Editing an antibody Fv against a PTS system protein

Target, a PTS system protein from the Terrabacteria group: MKILAVCGMGLGSGLLLRMQAEKALKQLGVQADVEVSDMGSARALSATADLIITSEELAQQLGNVKPRVVTITNFVNLAEMVAKLEEALKDR

Starting antibody Fv: VH: EVQLVESGGGLVQPGGSLRLSCAASGFTSNSYPMNWVRQAPGKGLEWVGQILSKYISYTTHYAESVKGRFTISRDDSKNSLYLQMNSLKTEDTAVYYCAREDPADGGLEYWGQGTTVTVSS VL: DIVMTQTPLSLSVTPGQPASISCKSSQSLDPDIVAALNNWVLQKPGQSPQRLIYEASKRASGVPDRFSGSGSGTDFTLKISRVEAEDVGVYYCMQIFGTLTFGQGTKLEIK

The predicted pose of the binder on its target:
């Protein structure tokens, strides 16, 4: 499973998004590769991704893409990431 | 090859204004957060502010010491970053660097050579 | 506001000897977030700054393996196993979160 973390908020936000997703996946017992992407590359990379995690603002700009898009409000809130990834992955 | 070249530094009186430029090459600048960092003579590094990519509407953030006086802008068609400095003070005297942020880790991966601003009467 | 405290502020080292620089972040976030957002920057004499270490312990491209970074919680260390003449300069720790905060710098000189 490949998860695309789309960020452009600067100052470590992409790293935070990846770290929190990796922690949440470990807690959920799910194996996935998390890759950080900027918006310039995100649409192209989405073609091979199973899931996208990003902010609401970037999700709106990304528009329609193949994988499900999960929006995260607070990148340092692990409980939010766990809950949203669990919901997004339960169809599996 | 990624390069960043600052220009527009010079001597200016307190209360004056100056506009710095940073010319980028070797990458498409519109996808990267860009930062200004300064260094007063004989002092350490101080972050000035950043401008985010076009995908976040070029949102800017500033250090408290410059907020309201400095404005960061960019022109992606020219691959260029700007720092407009108004109401200059003697404590703004420094070498000014532009730096490209690595979006994956948030660190400042590439730095320019700097341009010198001297605020003196 | 975040404060980054470096010790020592000046270091004089005989070539071939080890060096160690400490940095403490006042950041109150989860320790592994603080560690991931910690960097080291080197400014050699007459040059612009360059990235040395990121994510507390990862060497930037082109950085020799005699440089190593480590950190636990809010305490970070940069070590040089054997100092060479080209290592002279000012070393800054840097903390990222919403803003960028630099330590005061540690000047390394050859004795």
């Amino acid at each position: 499973m490949k998860i695309l973390a789309v960020c452009g908020m600067g100052l470590g936000s992409g790293l935070l998004l990846r770290m929190q997703a990796e922690k949440a996946l470990k807690q959920l017992g799910v194996q996935a590769d998390v890759e950080v992407s900027d918006m310039g590359s995100a649409r192209a990379l989405s073609a091979t991704a199973d899931l996208i995690i990003t902010s609401e603002e970037l999700a709106q700009q990304l528009g329609n893409v193949k994988p499900r898009v999960v929006t995260i409000t607070n990148f340092v809130n692990l409980a939010e990431m766990v809950a949203k990834l669990e919901e997004a992955l339960k169809d599996r | 090859e990624v390069q960043l070249v600052e220009s527009g530094g010079g001597l200016v009186q307190p209360g004056g204004s100056l506009r710095l430029s940073c010319a980028a090459s070797g990458f498409t600048s519109n996808s990267y957060p860009m930062n200004w960092v300064r260094q007063a003579p004989g002092k350490g590094l101080e972050w000035v502010g950043q401008i985010l990519s076009k995908y976040i509407s070029y949102t800017t953030h500033y250090a408290e010491s410059v907020k309201g006086r400095f404005t960061i802008s960019r022109d992606d068609s020219k691959n260029s970053l700007y720092l407009q400095m108004n109401s200059l003070k003697t404590e703004d005297t420094a070498v000014y660097y532009c730096a490209r942020e690595d979006p994956a880790d948030g660190g400042l991966e590439y730095w320019g050579q700097g341009t010198t601003v001297t605020v003196s009467s | 506001d975040i404060v980054m405290t470096q010790t020592p502020l000046s270091l004089s080292v005989t070539p071939g000897q080890p060096a160690s620089i400490s940095c403490k972040s006042s950041q109150s976030l989860d320790p592994d977030i603080v560690a991931a957002l910690n960097n080291w920057v080197l400014q050699k004499p007459g040059q612009s700054p360059q990235r040395l270490i990121y994510e507390a312990s990862k060497r930037a491209s082109g950085v020799p393996d005699r440089f190593s970074g480590s950190g636990s919680g809010t305490d970070f260390t940069l070590k040089i196993s054997r100092v060479e003449a080209e290592d002279v300069g000012v070393y800054y720790c840097m903390q990222i979160f919403g803003t960028l905060t630099f330590g005061q710098g540690t000047k390394l000189e050859i004795k």

Binder residues are marked HC (heavy chain) or LC (light chain), and unmarked residues belong to the target. Numbering runs sequentially along each chain. All structures and binding outcomes here are computed, not measured.

The site centres on a glycine-rich target loop, C7 to G12, which presents the hydrophobic M9 and L11. Beside it, a helix offers L15, L16 and M19, along with the charged R18 and K23. In the starting design, the heavy chain covers the loop and reaches M39, G40 and L58, near the acidic D38. The light chain lies against the helix and V76, and both chains meet around L11.

Step 1. Is the variant with HC S31R, HC Y55R and LC G98M a weaker or stronger partner for the target?

Result: Weaker, the prediction suggests, so the starting design remains the running best. HC Y55 originally rests against M39 and G40, while the other two positions only graze the target. The variant cannot be placed reliably. Its long side chains may fit poorly, but no single edit can be blamed.

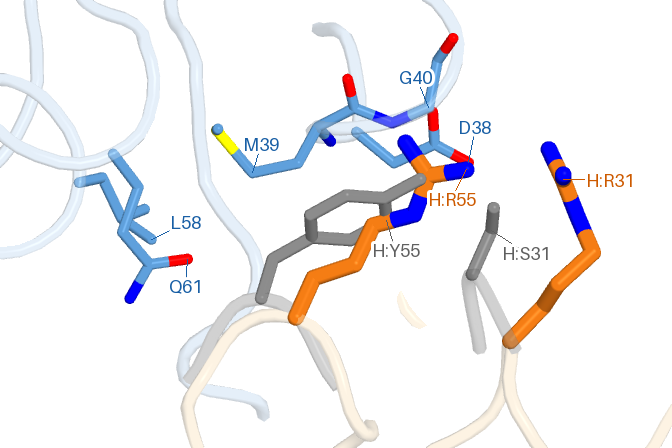
HC Y55R and HC S31R, with old side chains in gray and new ones in orange, beside target D38, M39, G40 and Q61 in blue. Only one of the repeated predictions is pictured each time, with dashes for its possible hydrogen bonds; some don't hold up in repeat predictions, and the text doesn't count them.

Step 2. In which direction do HC G106A and LC I33L shift affinity?

Result: Neither; predicted affinity is about unchanged, and the edits are dropped. HC A106 reaches L15, and LC L33 adds M19 and Q20 to its neighbours L16 and V76. However, HC A104 loses its backbone hydrogen bond with L15, which may offset the extra packing.

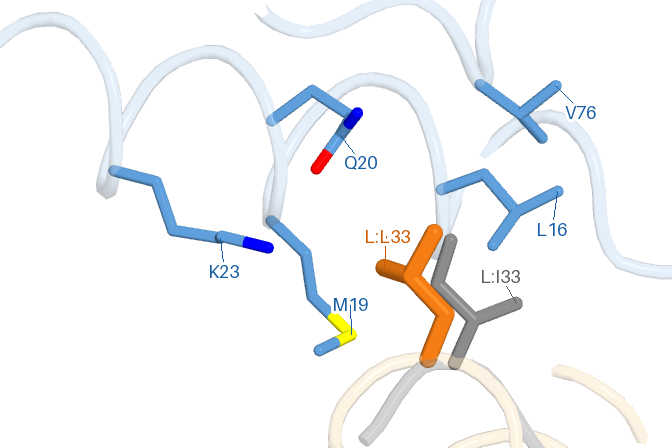
LC I33L among target L16, M19, Q20 and V76.

Step 3. How does the variant with HC E101Y and HC G106Q compare with the running best?

Result: Its computed affinity falls short, and it is set aside. HC E101 lies against G10 and L11 and hydrogen-bonds to the L11 backbone, with HC G106 close by. The edited complex is too uncertain to read, though larger side chains could plausibly crowd this loop.

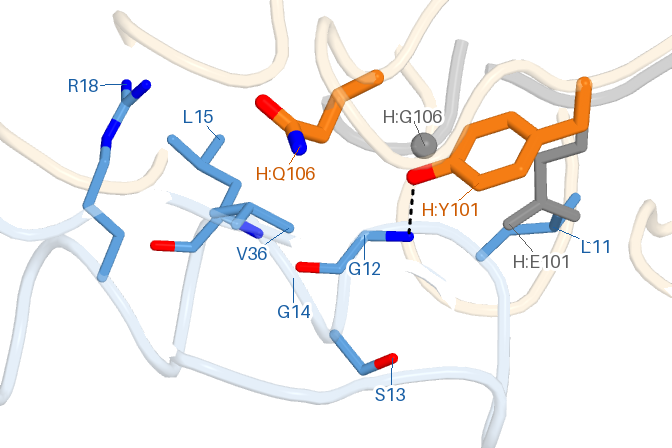
HC E101Y and HC G106Q beside target L11 to L15, R18 and V36.

Step 4. Do HC A104G and LC G98N make this binder stickier?

Result: No, about equally sticky in the model, so neither is kept. HC G104 retains the backbone hydrogen bond with L15, which needs no side chain, and LC N98 still only brushes L11. Elsewhere LC I33 gains M19, while the salt bridges from LC D30 to K23 and LC E55 to R18 disappear.

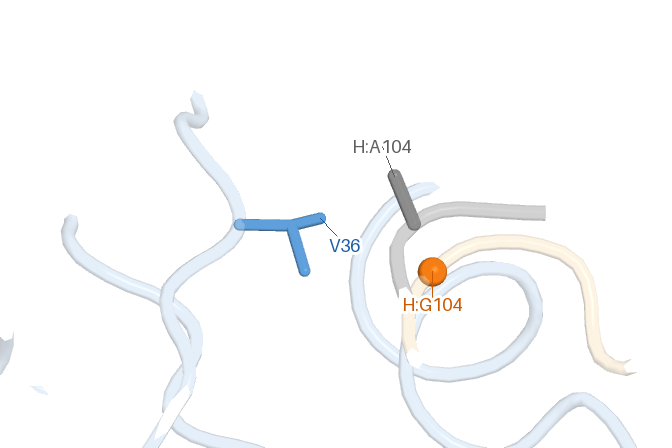
HC A104G near target V36.

Step 5. Should I prioritize HC I56L with HC P103K when choosing which binders to make?

Result: Yes; predicted binding rises, and this becomes the running best. HC L56 keeps G8, M9 and L58 and also reaches E57, perhaps because leucine branches farther from the backbone. HC K103 replaces a proline that hardly meets the target and forms a salt bridge with D38. Either edit could be responsible.

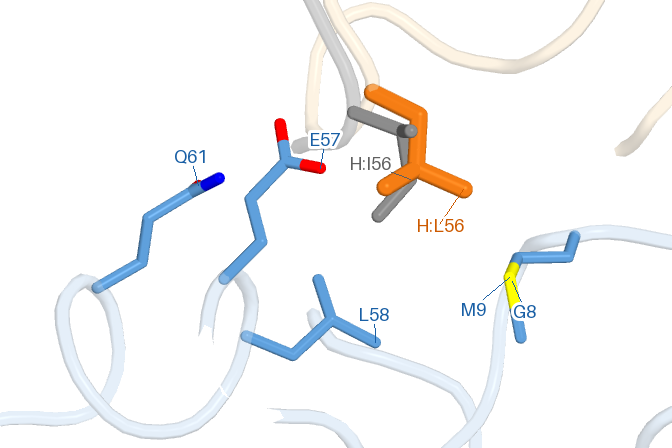
HC I56L beside target G8, M9, E57 and L58.

Step 6. Would HC L56N and LC L37W disrupt binding?

Result: Yes, binding is predicted to suffer, and both are discarded. HC N56 loses E57 and L58, consistent with a polar amide suiting this patch less well than leucine. LC W37 adds L16 and a hydrogen bond to the backbone of its existing neighbour G12, but LC F97 loses V76. The cost could lie on either chain.

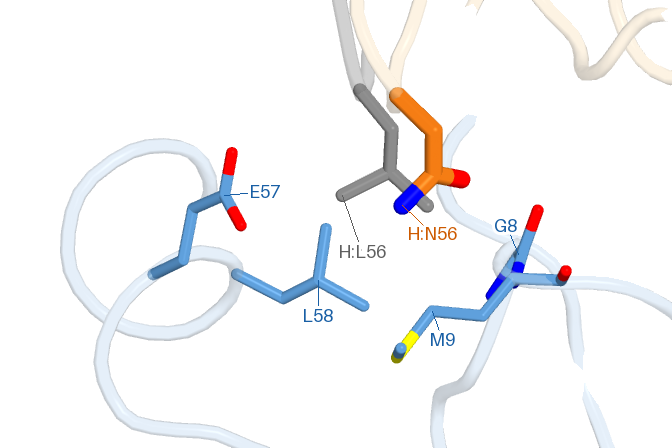
HC L56N near target G8, M9, E57 and L58.

Step 7. Is the HC L108M variant a weaker or stronger partner?

Result: Stronger, by prediction, and the edit is carried forward. Neither side chain touches the target consistently, so the effect is probably indirect, with flexible methionine perhaps letting CDR-H3 settle differently. HC A104 gains a backbone hydrogen bond with G14, and HC D105 now meets G10 and bonds to its backbone. HC Y55 gives up its bond to Q61.

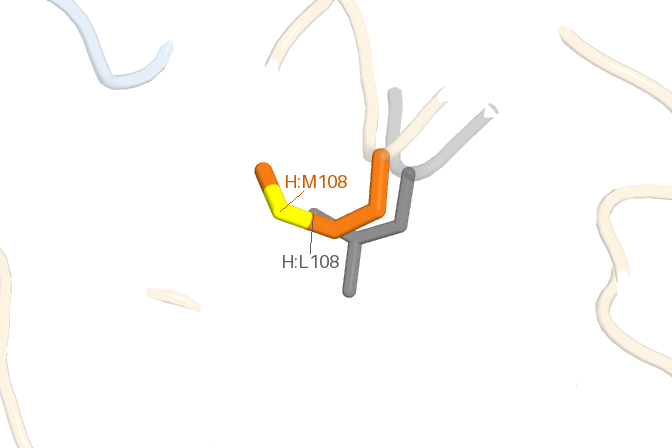
HC L108M, with no target residue near enough to draw.

Step 8. Which way do HC E101Y and LC A36L move affinity?

Result: Sharply downward in the prediction, so the running best stands. Beforehand, HC E101 bonds to the L11 backbone, while LC A36 only skims L15 and M19. Afterward, no dependable binding arrangement emerges. This echoes step 3 and casts suspicion on HC E101Y, although neither step tests it alone.

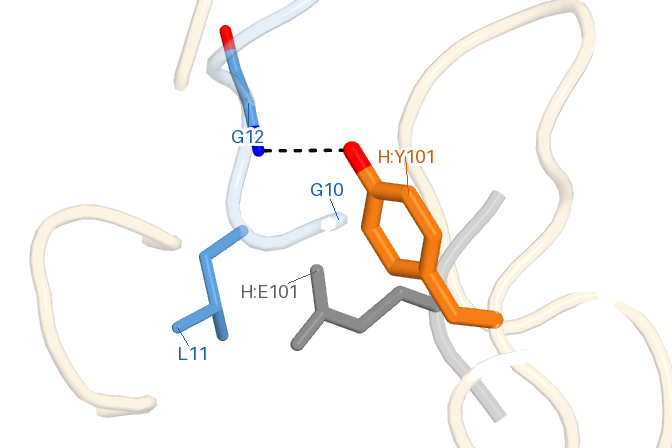
HC E101Y beside target G10, L11 and G12.

Step 9. How does the variant with HC P33S, HC A104G and HC D105T measure up to the running best?

Result: It falls short in modelled affinity and is not kept. HC S33 loosens the contact with G10, and HC G104 loses the backbone bonds with G14 and L15. HC T105 gives up the aspartate's hydrogen bonds to G10, G12 and S13. Since HC A104G is tolerated in step 4, the other edits or the changed context may matter more.

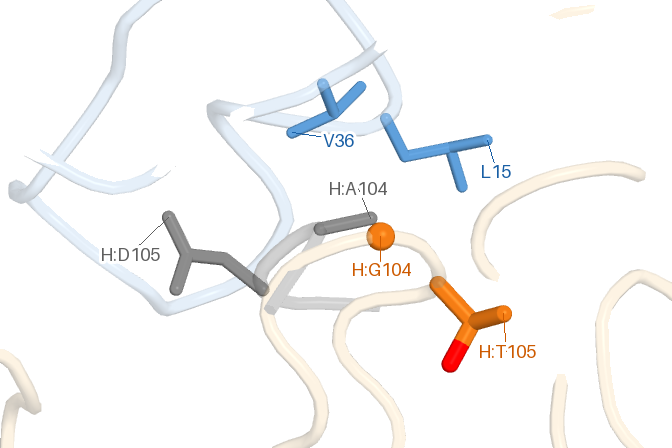
HC D105T and HC A104G near target L15 and V36, with the old binder laid onto the new pose.

Step 10. Do HC N35T, HC G106P and HC E109L make the binder stickier?

Result: Yes, it is expected to be stickier, and all three enter the running best. HC P106 presses against L15 and V36, where glycine offered little, and its ring may also stiffen CDR-H3. HC T35 and HC L109 only graze L11. Elsewhere, HC S29 and HC Y32 engage D38 and HC S31 bonds to the G40 backbone, while some packing on G8, G10 and L11 is lost. The credit belongs to the set.

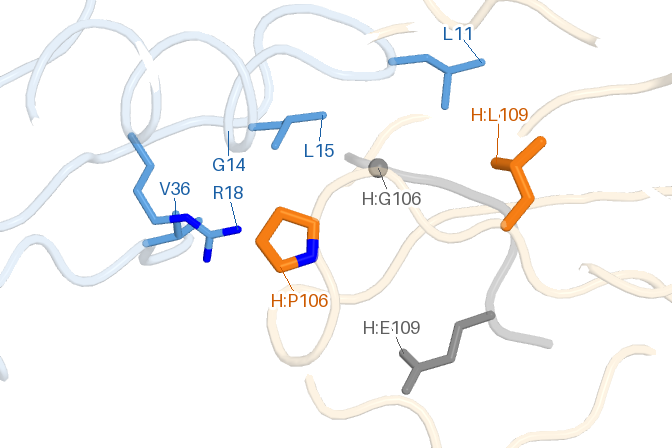
HC G106P and HC E109L with target L11, L15, R18 and V36.

Step 11. Should I prioritize LC F97Y?

Result: No particular reason; predicted binding is about the same, and phenylalanine stays. Both aromatic rings lie against L16 and V76, so the added hydroxyl seems to offer this nonpolar patch little.

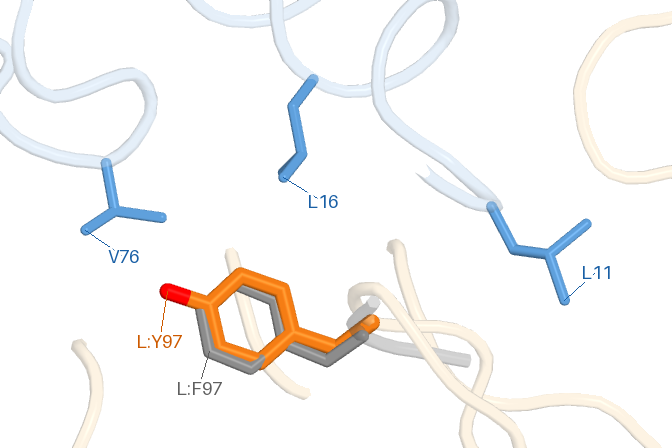
LC F97Y beside target L11, L16 and V76.

Step 12. Would HC S29Y and LC I96L disrupt binding?

Result: Yes, modelled binding weakens, and the pair is dropped. HC S29 hydrogen-bonds to D38, whereas the much larger tyrosine finds no lasting contact. HC S31 also loses its bond to G40, and HC P33 its packing on G10. LC L96 still meets L11, which makes the heavy-chain edit the likelier cause.

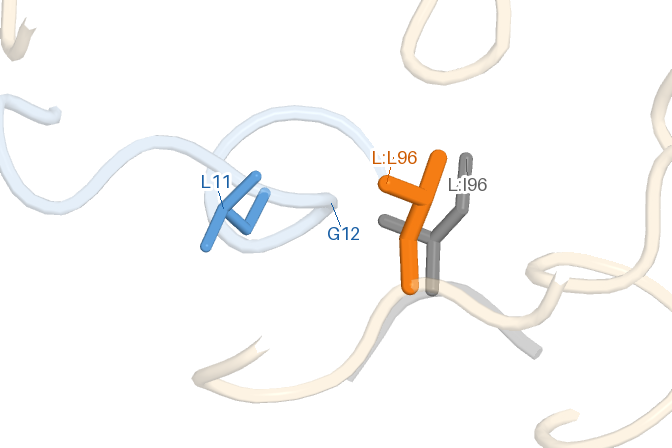
LC I96L next to target L11 and G12.

Step 13. Is the HC Y32A variant a weaker or stronger partner?

Result: Apparently neither, as computed, so tyrosine remains. Alanine gives up the ring's contacts with C7 and D38, while LC D32 gains packing against K23. The ring therefore looks dispensable in this design.

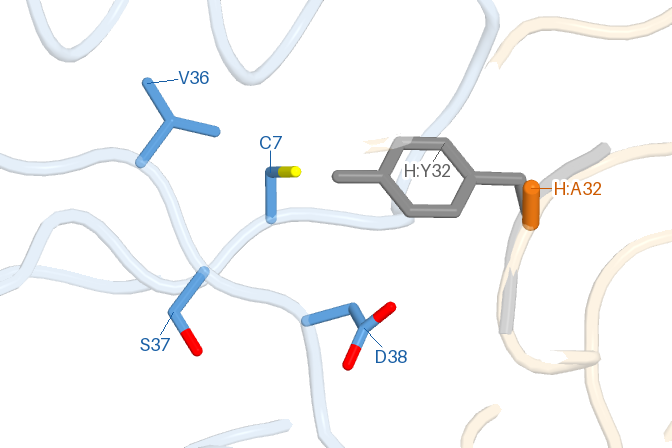
HC Y32A near target C7, V36, S37 and D38.

Step 14. In which direction do HC T35N and HC K103P shift affinity?

Result: Upward; predicted affinity rises, and this is the new running best. Both edits restore starting residues, which now sit more snugly. HC N35 lies against L11, and HC P103 trades the D38 salt bridge for packing on V36 and S37. HC Y32 gains G8, and HC P106 gains R18. The intervening CDR-H3 edits may have changed what suits these positions.

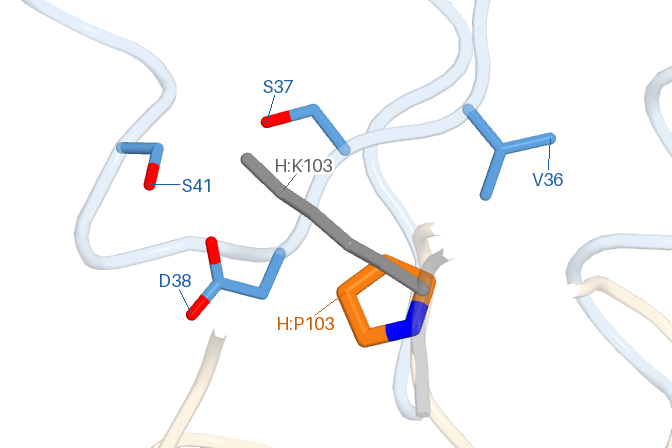
HC K103P beside target V36, S37 and D38.

Step 15. How does the HC Y32K variant compare with the running best?

Result: It falls far short in predicted affinity and is rejected. Tyrosine covers C7, G8 and D38, whereas lysine only brushes C7 and D38 and forms no salt bridge. Since alanine is tolerated in step 13, losing the ring is unlikely to be the whole explanation. A long, charged side chain may be unwelcome here, or the ring may matter more after step 14.

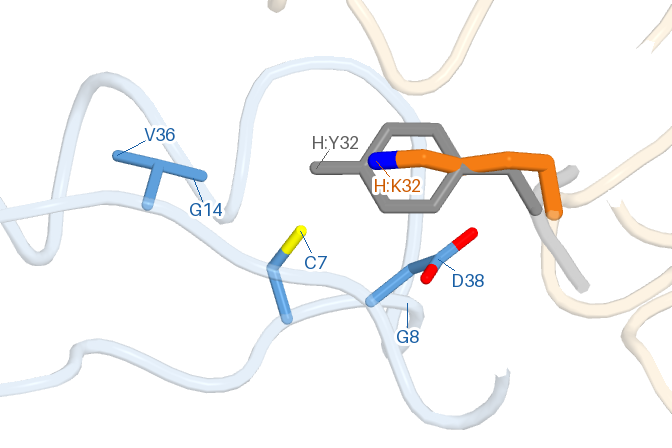
HC Y32K near target C7, G8 and D38.

Step 16. Do HC P33S, HC L56G and LC I96L make the binder stickier?

Result: No, far less sticky in the model, and none is kept. HC S33 loses proline's close fit against G8 and G10. HC G56, lacking a side chain, leaves E57 and L58 and scarcely reaches M9. LC L96 keeps L11, so lost heavy-chain packing is the likelier explanation.

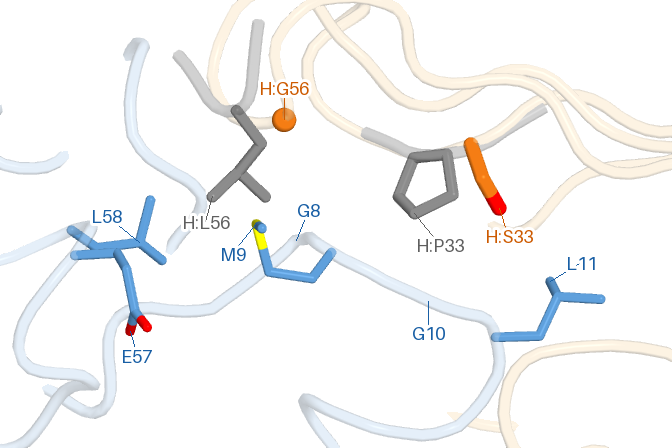
HC L56G and HC P33S with target G8 to L11, E57 and L58.

The best design overall comes from step 14: VH: EVQLVESGGGLVQPGGSLRLSCAASGFTSNSYPMNWVRQAPGKGLEWVGQILSKYLSYTTHYAESVKGRFTISRDDSKNSLYLQMNSLKTEDTAVYYCAREDPADPGMLYWGQGTTVTVSS VL: DIVMTQTPLSLSVTPGQPASISCKSSQSLDPDIVAALNNWVLQKPGQSPQRLIYEASKRASGVPDRFSGSGSGTDFTLKISRVEAEDVGVYYCMQIFGTLTFGQGTKLEIK

It carries HC I56L, HC G106P, HC L108M and HC E109L, with the light chain unchanged. It is predicted to bind far better than the start, and its interface is modelled with confidence.

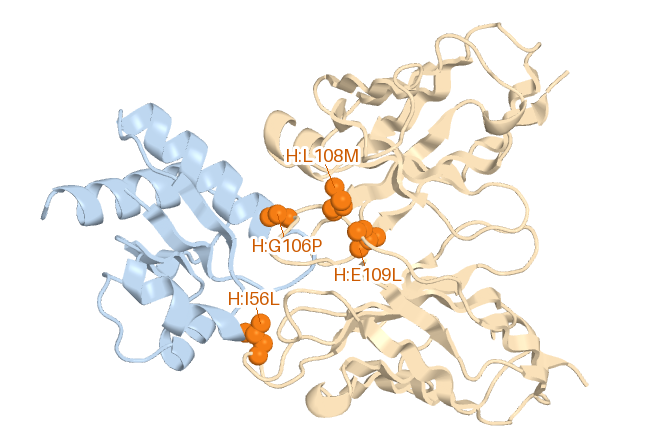
The final complex, with the target in pale blue, the binder in pale orange and side chains that differ from the start as orange spheres.

The predictions favor close, largely nonpolar packing around the target loop. HC P33 fits against G8 and G10, while HC L56 spans M9, E57 and L58. Target L11 is enclosed by HC N35, HC L109, LC I96, LC L100 and HC E101, which also hydrogen-bonds to the loop backbone. In CDR-H3, the favored combination has HC P103 and HC P106 against V36 and nearby residues, with HC M108 apparently helping indirectly. At the edges, the small hydroxyl side chain of HC S29 suits D38, and either phenylalanine or tyrosine at LC 97 covers L16 and V76.

The clearest thing to avoid is lysine at HC 32. On the less certain evidence of combined edits, the predictions also disfavor tyrosine at HC 101 or HC 29, serine at HC 33, and a polar or absent side chain at HC 56.